Target, signal peptidase I from Chloroflexota: MTNFRSLIIPFIKNLLNILIFRKNYMIFKISEINSNSMEPNFHEGSYYLLRKISDFSKIKRNDVVVYFCDIHSINHIKRAVALPNENLKIIDKYFFVNQEKIQNISIPFSVNFDCDIGENEYFMLSDNTSLFGKSCDSVKTGPIKKENILGSII

Starting design, a 94-residue minibinder: MIIPSKLKELESSKRVIKRVARRVGARFQGSLEVEGPDRRQFFFLRKKVGGESIWIPFEIDARGTVTIWTPDRRLEREAARELRRAIREEEARQ

A model of the two together, with the target as the first chain:
């Protein structure tokens, strides 16, 4: 006896995944407004493939994220350095996530900062450390709500 | 929102912002200062409203001009009112 249901359900699920997968991507150009905030790793005027956030495509630590900024009403591109339900500290010149020092990131001055990231929030940071405090990332605005995230660069 | 002041020292600015935090029922999350000729001080408050957490960031430039970076208009107005009051109190202290 052929189990028609067991063949059809996986096929339909696969077809739906293909349709969803096809719609989950877009091209993102780094604009003049976002300028050199992600230098040296990402460059103004260049195009990148963005995978949209969804139930099946979540933001991972160190993903490069595009999100809508409520304050400036534009899209920003920054690195997710702290994830939901994590703790971020800046002690002296160094960043710590859940008490583990983030390698290869430091700032040119001494700071004490302690931030608990909410369950639907991410802490975003510019790759260009010369713009620390000047770039519109989480240092300026606080953590970014998940609902404002468009996706991540592949 | 933009509010003038004569705040310069990080500790004076911190006292003012902590006063605002108490008066608006927010938690003081922290502060930082970016040094240089175009100096900036940043302060972060977090207030829970109806189970949601709302940030109230403050930026103070080298001239003492304070900018409040919160998208919640009611909370922005309340924070601005208490900030003006706290600035007056701090400046009178000196």
């Amino acid at each position: 006896m052929t189990n028609f249901r067991s063949l059809i359900i996986p096929f339909i699920k696969n077809l739906l995944n293909i349709l969803i997968f096809r719609k989950n991507y877009m091209i993102f150009k780094i604009s003049e407004i976002n300028s050199n905030s992600m230098e040296p790793n990402f460059h103004e005027g260049s195009y990148y493939l963005l995978r949209k956030i969804s139930d099946f495509s979540k933001i991972k630590r160190n993903d490069v994220v595009v999100y809508f900024c409520d304050i400036h009403s534009i899209n920003h591109i920054k690195r997710a350095v702290a994830l939901p339900n994590e703790n971020l500290k800046i002690i002296d010149k160094y960043f710590f996530v859940n008490q583990e020092k983030i390698q290869n990131i430091s700032i040119p001055f001494s700071v004490n900062f302690d931030c608990d990231i909410g369950e639907n929030e991410y802490f975003m940071l510019s790759d260009n450390t010369s713009l620390f405090g000047k770039s519109c990332d989480s240092v300026k605005t606080g953590p970014i709500k998940k609902e404002n995230i468009l996706g991540s660069i592949i | 929102m933009i509010i003038p002041s004569k705040l310069k020292e990080l500790e004076s600015s911190k006292r003012v912002i902590k006063r605002v935090a108490r008066r608006v029922g927010a938690r003081f999350q922290g502060s930082l200062e970016v040094e240089g000729p175009d100096r900036r001080q940043f302060f972060f408050l977090r207030k829970k409203v109806g189970g949601e957490s709302i940030w109230i960031p403050f930026e103070i430039d080298a001239r003492g001009t304070v900018t409040i970076w919160t998208p919640d208009r009611r909370l922005e107005r309340e924070a601005a009112r208490e900030l003006r009051r706290a600035i007056r109190e701090e400046e009178a202290r000196q």

The site combined a target strand running through F113, D114, C115 and D116, a short helix carrying V139, K140 and T141, and the loops around them. The binder met it mainly with three strands. Binder L32 and V34 lay against a hydrophobic patch made of target F109, V111, F132 and V139, while binder F42, F44 and P57 covered the helix and its surroundings. Binder E59 formed a salt bridge with target K140, and binder R46 hydrogen-bonded to the backbone of target D116. Binder W55 rested on target C115, G142 and P143, and binder W69 on target I71 and K140.

All structures and effects on binding here were computed, judged from predicted models of the interface, and none was measured.

The first candidate, S31A, was predicted to bind more tightly and became the working design. Serine and alanine alike only grazed target V111, N112 and F113, so the contacts did not explain the gain. Removing a hydroxyl that had no evident partner on the target may have helped.

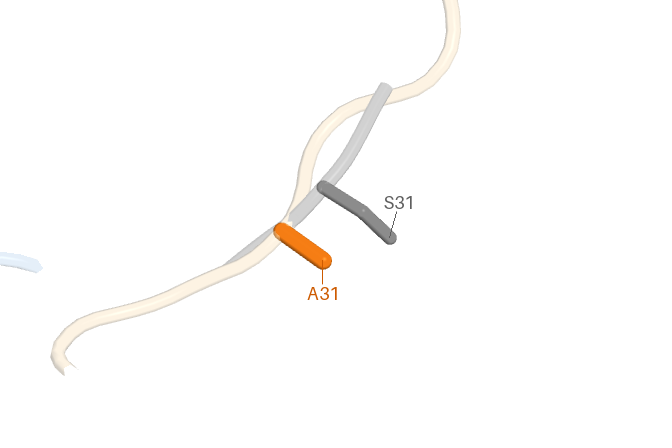
S31A, with no target residue near enough to draw; in the close-ups the old side chain is gray, the new one orange and target residues blue. Here and below, any dashes link polar atoms that lie close in one sampled model; the discussion ignores those that don't recur across predictions.

G30W weakened the modelled interaction. The glycine had hardly reached target F113, whereas tryptophan lay against F113, C115 and F123 of the target. Binder F44, however, lost its own contact with F113 and picked up target K140. The large ring probably competed for a surface that the binder already covered.

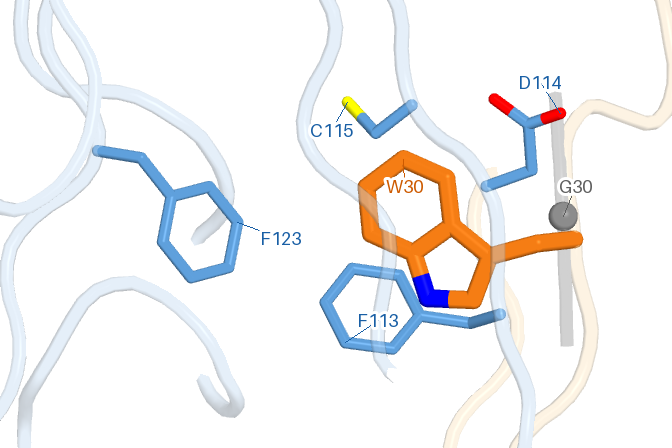
G30W beside target F113, D114, C115 and F123.

E33R was predicted to be damaging. The glutamate had held target S110 through both a backbone-to-backbone hydrogen bond and a further hydrogen bond. Arginine kept neither and merely brushed target F109 and V111. A new contact between binder L32 and target V139 apparently did not make up for the loosened strand edge.

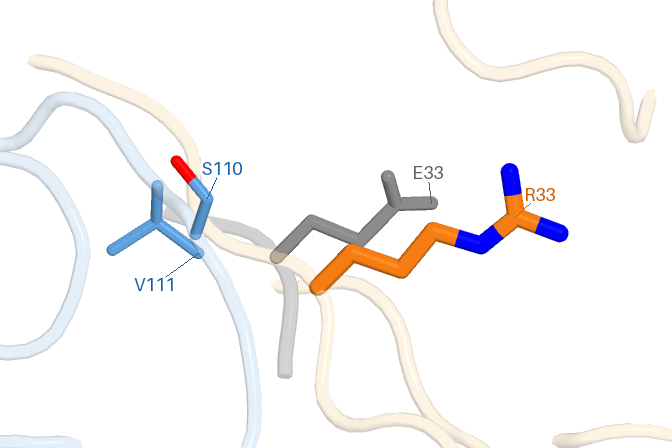
E33R with target S110 and V111.

With E59F, the binder was predicted to bind more weakly. The salt bridge to target K140 disappeared, and phenylalanine found no lasting partner. Binder F42 also lost K140, binder R46 lost its bond to target D116, and binder R40 came close to the like-charged target K134. The charge pair seemed to help position more of the interface than its own corner.

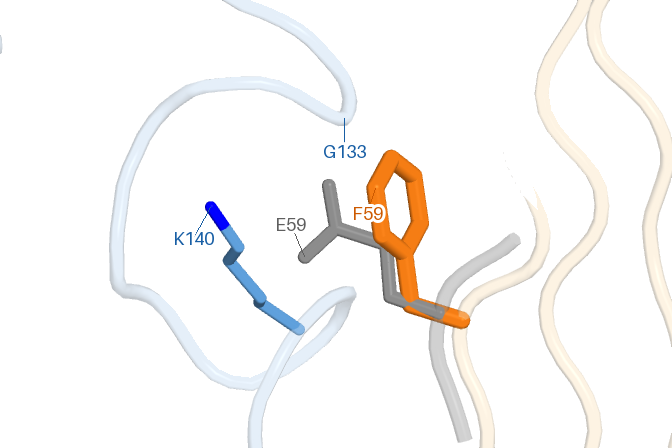
E59F near target G133 and K140.

V34T was predicted to be tolerated, with no clear gain, so valine stayed. Threonine kept the contact with target F109 and also reached target F132, as did binder L32. The two side chains share a branched shape and similar size, which probably let the hydroxyl in without much disturbance.

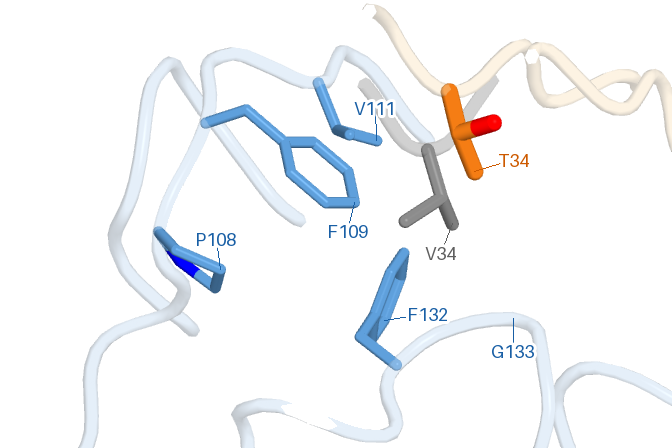
V34T among target P108, F109, V111, F132 and G133.

The modelled interaction got weaker with F42M. Phenylalanine had spanned target G133, V139 and K140, but methionine touched only K140. Binder D38 gained a contact with target K134, yet the flexible chain appeared to be a poor substitute for a flat ring lying across both loop and helix.

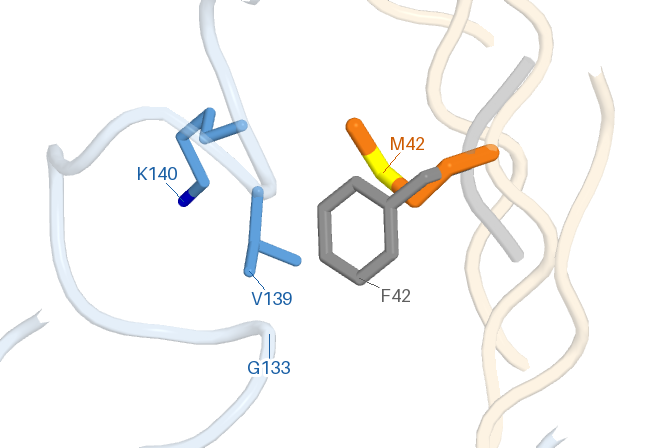
F42M with target G133, V139 and K140.

D38E made no real difference to predicted binding and was not kept. The aspartate, in a binder loop, had only skimmed target K134, and the longer glutamate made no steady contact. An opposite charge nearby was not enough to produce a salt bridge.

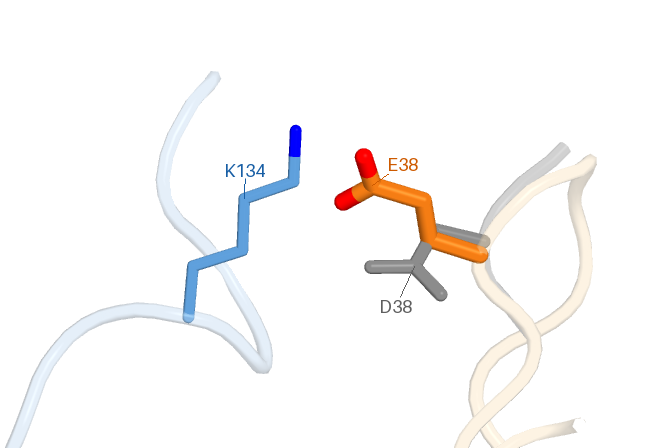
D38E near target K134.

R40N came out as damaging in the prediction. Arginine had been at the fringe of target G133, and asparagine had no consistent contact with the target. So small a change in contacts did little to explain the loss. Asparagine's poorer fit to strands may have played a part.

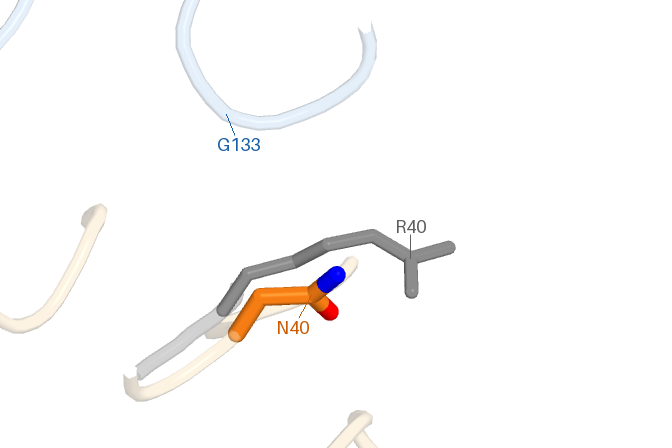
R40N near target G133.

Q29L was predicted to bind far more weakly. Glutamine had made only glancing contact with target D114, yet with leucine the binder could no longer be placed reliably on the target. That left no new contacts to interpret. One possibility was that a nonpolar side chain suited this acidic stretch poorly.

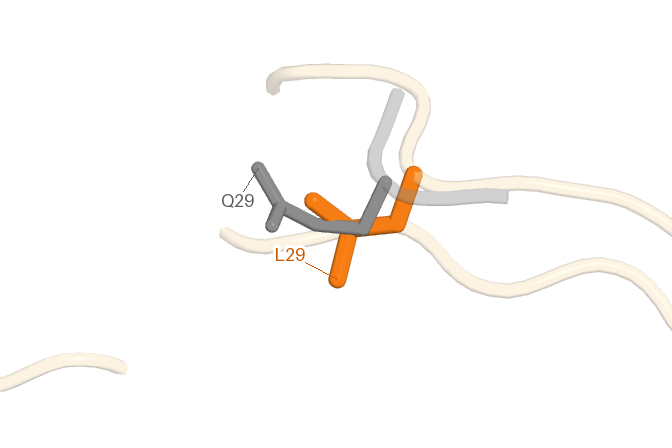
Q29L, with no target residue near enough to draw.

For P57D, the predicted damage was severe. Proline had sat against target T141, and the aspartate variant gave no trustworthy binding arrangement. Putting a charge at a close-packed spot could have been costly, as could removing proline's constraint on the binder strand, and this swap could not separate the two.

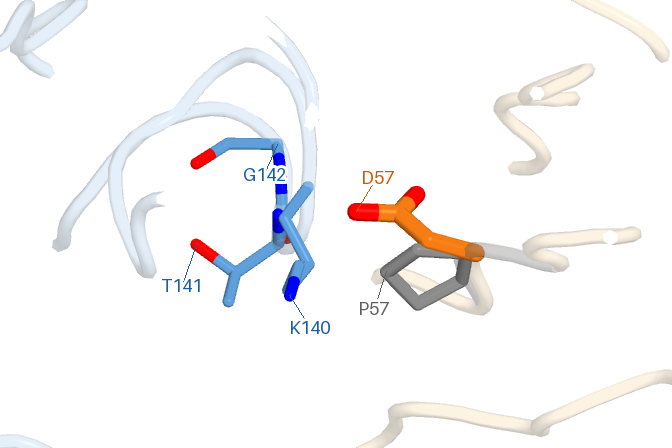
P57D, with the variant laid onto the earlier design's pose, beside target K140, T141 and G142.

L32M left the modelled interaction about as strong as before, and leucine was retained. Leucine had contacted target F109 and F113. Methionine kept F113 and traded F109 for target V111, F132 and V139. The patch seemed able to take either hydrophobic shape, and touching more of it brought no advantage.

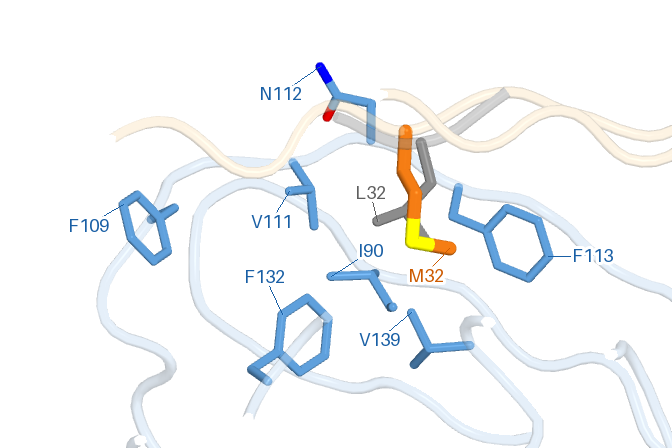
L32M among target I90, F109, V111, F113, F132 and V139.

E33V was predicted to be advantageous and joined S31A in the working design. Valine gave up the glutamate's extra hydrogen bond to target S110 but kept the backbone pairing, and it added packing against target V111. Binder E35 now hydrogen-bonded to S110. Valine favors strands, so it plausibly supported the pairing that arginine had lost at this position.

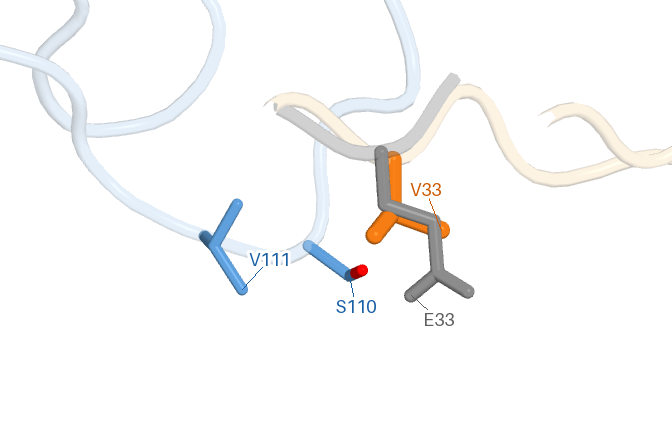
E33V with target S110 and V111.

F42Y made the modelled interaction much weaker. Tyrosine still lay against target V139 and K140, and the phenylalanine's packing on target G133 gave way to a hydrogen bond with that residue's backbone. The contacts alone did not account for so large a drop. Taken with the methionine result, it suggested a close fit for an unsubstituted ring, with little room for a hydroxyl.

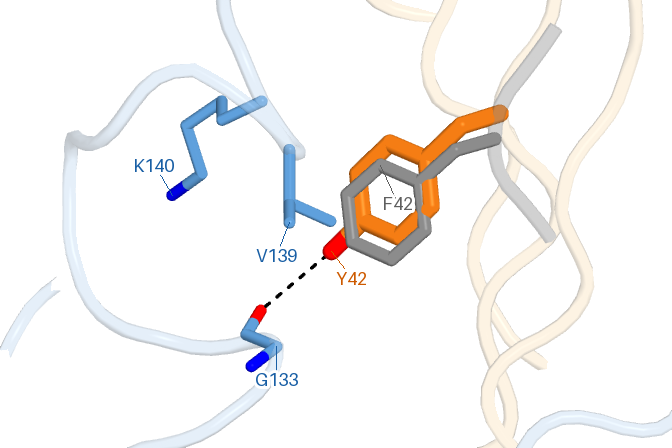
F42Y with target G133, V139 and K140.

Weaker binding was predicted for E35Q. Glutamate had paired its backbone with target P108, packed against P108 and S110, and hydrogen-bonded to S110. Glutamine only brushed target F109 and S110. Binder V33 also lost its hold on target S110 and V111, and binder L32 shifted from target I90 to F132. The carboxylate, a stronger hydrogen-bond acceptor than the amide, may have been securing this whole edge.

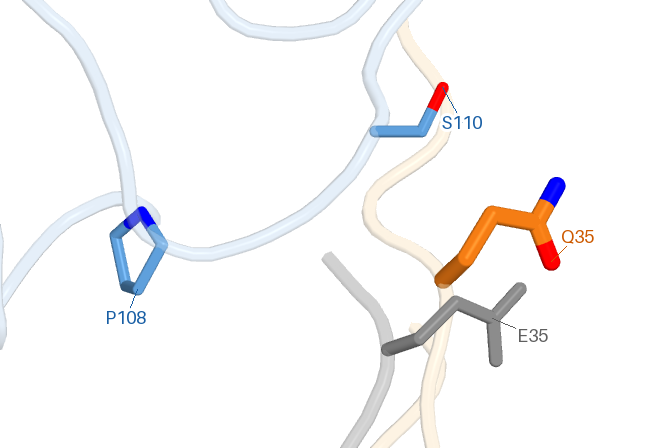
E35Q with target P108 and S110.

Q29M was predicted to be highly damaging. In the working design, glutamine hydrogen-bonded to the backbone of target D114, while methionine made a backbone-to-backbone bond there instead. Further along, binder V33 and E35 lost their backbone bonds to target S110 and P108, and binder L32 lost target I90. The strand may have settled against one end of the site at the expense of the other. As with leucine, a nonpolar residue fared badly here.

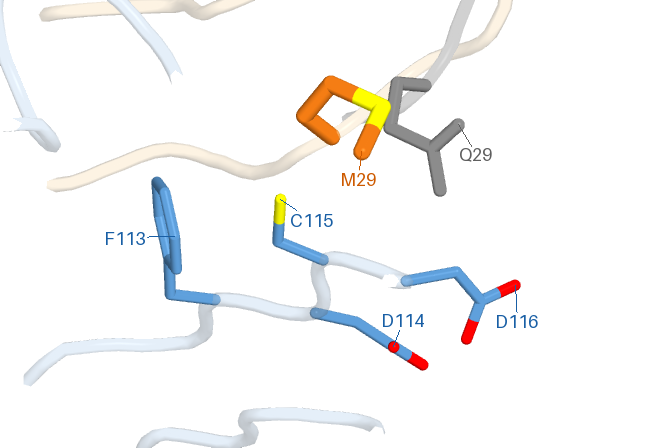
Q29M alongside target F113, D114, C115 and D116.

The modelled interaction got stronger with F44Y, which was carried into the working design. The ring stayed against target F113 and V139, gave up target G142, and gained a hydrogen bond to the backbone of V139. The hydroxyl probably found an available partner without displacing the ring from its main contacts. The same substitution had also added a hydrogen bond at binder position 42, so the bond alone was no guide to the outcome.

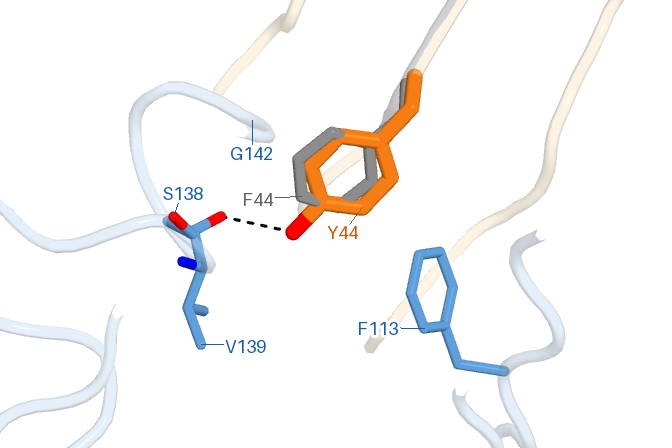
F44Y among target F113, S138, V139 and G142.

W69E was predicted to be neutral, and tryptophan stayed. The tryptophan had rested on target I71 and K140. Glutamate kept I71 and hydrogen-bonded to target H72, while binder P57 picked up the contact with K140. These replacements may have offset the loss of the large ring.

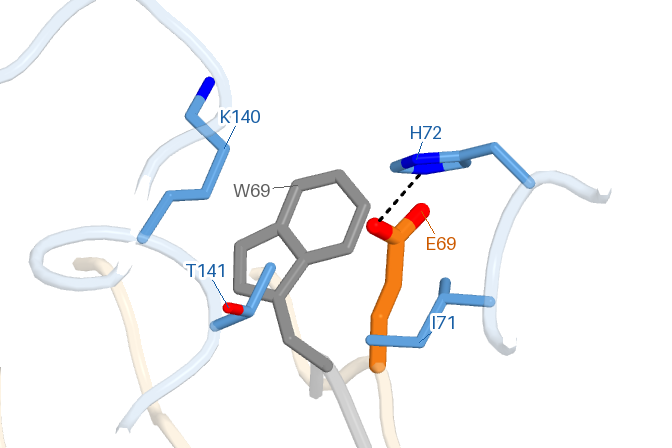
W69E with target I71, H72, K140 and T141.

The Q29R candidate was predicted to bind more weakly. Glutamine had lightly touched target D114, C115 and D116, and arginine only grazed the two aspartates, forming no salt bridge. These faint contacts left the loss largely unexplained. Its penalty was smaller than those of leucine and methionine, consistent with a preference for a polar residue, glutamine above the others tried.

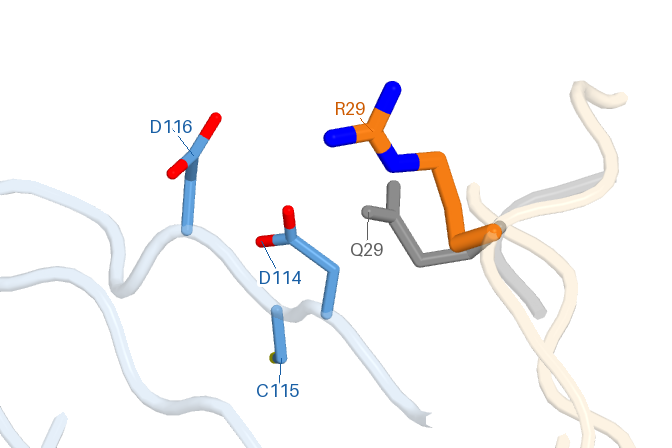
Q29R near target D114, C115 and D116.

The best design overall was S31A+E33V+F44Y. It was predicted to bind far more tightly than the starting design, and its interface was modelled with confidence.

Its sequence: MIIPSKLKELESSKRVIKRVARRVGARFQGALVVEGPDRRQFFYLRKKVGGESIWIPFEIDARGTVTIWTPDRRLEREAARELRRAIREEEARQ

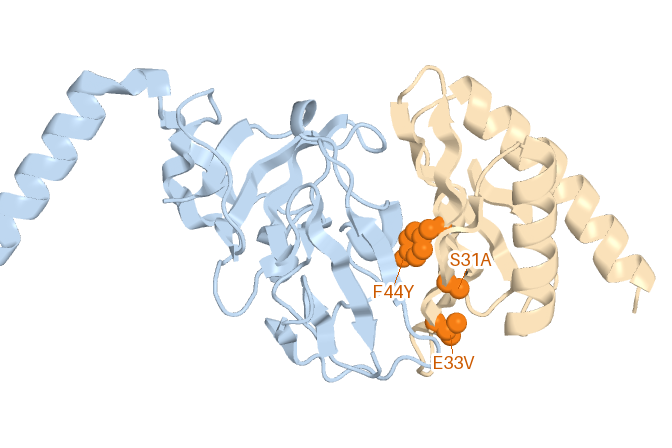
The whole final complex, with the target in pale blue, the binder in pale orange and the side chains that differ from the start as orange spheres.

Against this target, the predictions favored a binder that paired its backbone with target P108 and S110 and covered the hydrophobic surface beside them. Along that edge they favored alanine over serine at binder position 31, valine at 33 against target V111, and glutamate at 35 bonding to target S110. Binder position 32 took either leucine or methionine, and 34 either valine or threonine.

Over the target helix, they favored phenylalanine at binder position 42, tyrosine at 44 bonding to the backbone of target V139, proline at 57 against target T141, and glutamate at 59 opposite target K140. Binder R46 and W55 both engaged target E121 in the best design, but neither was varied, so their importance remained untested. Binder positions 38 and 69 each accepted glutamate.

The predictions argued most strongly against nonpolar replacements for binder Q29, a hydroxyl on F42 and aspartate in place of P57. They also disfavored bulk at binder G30, arginine at 29 or 33, methionine at 42, asparagine for R40, and the uncharged replacements tried for E35 and E59. Extra contacts did not reliably improve predicted binding, and the swaps that did were modest ones that preserved the main existing contacts.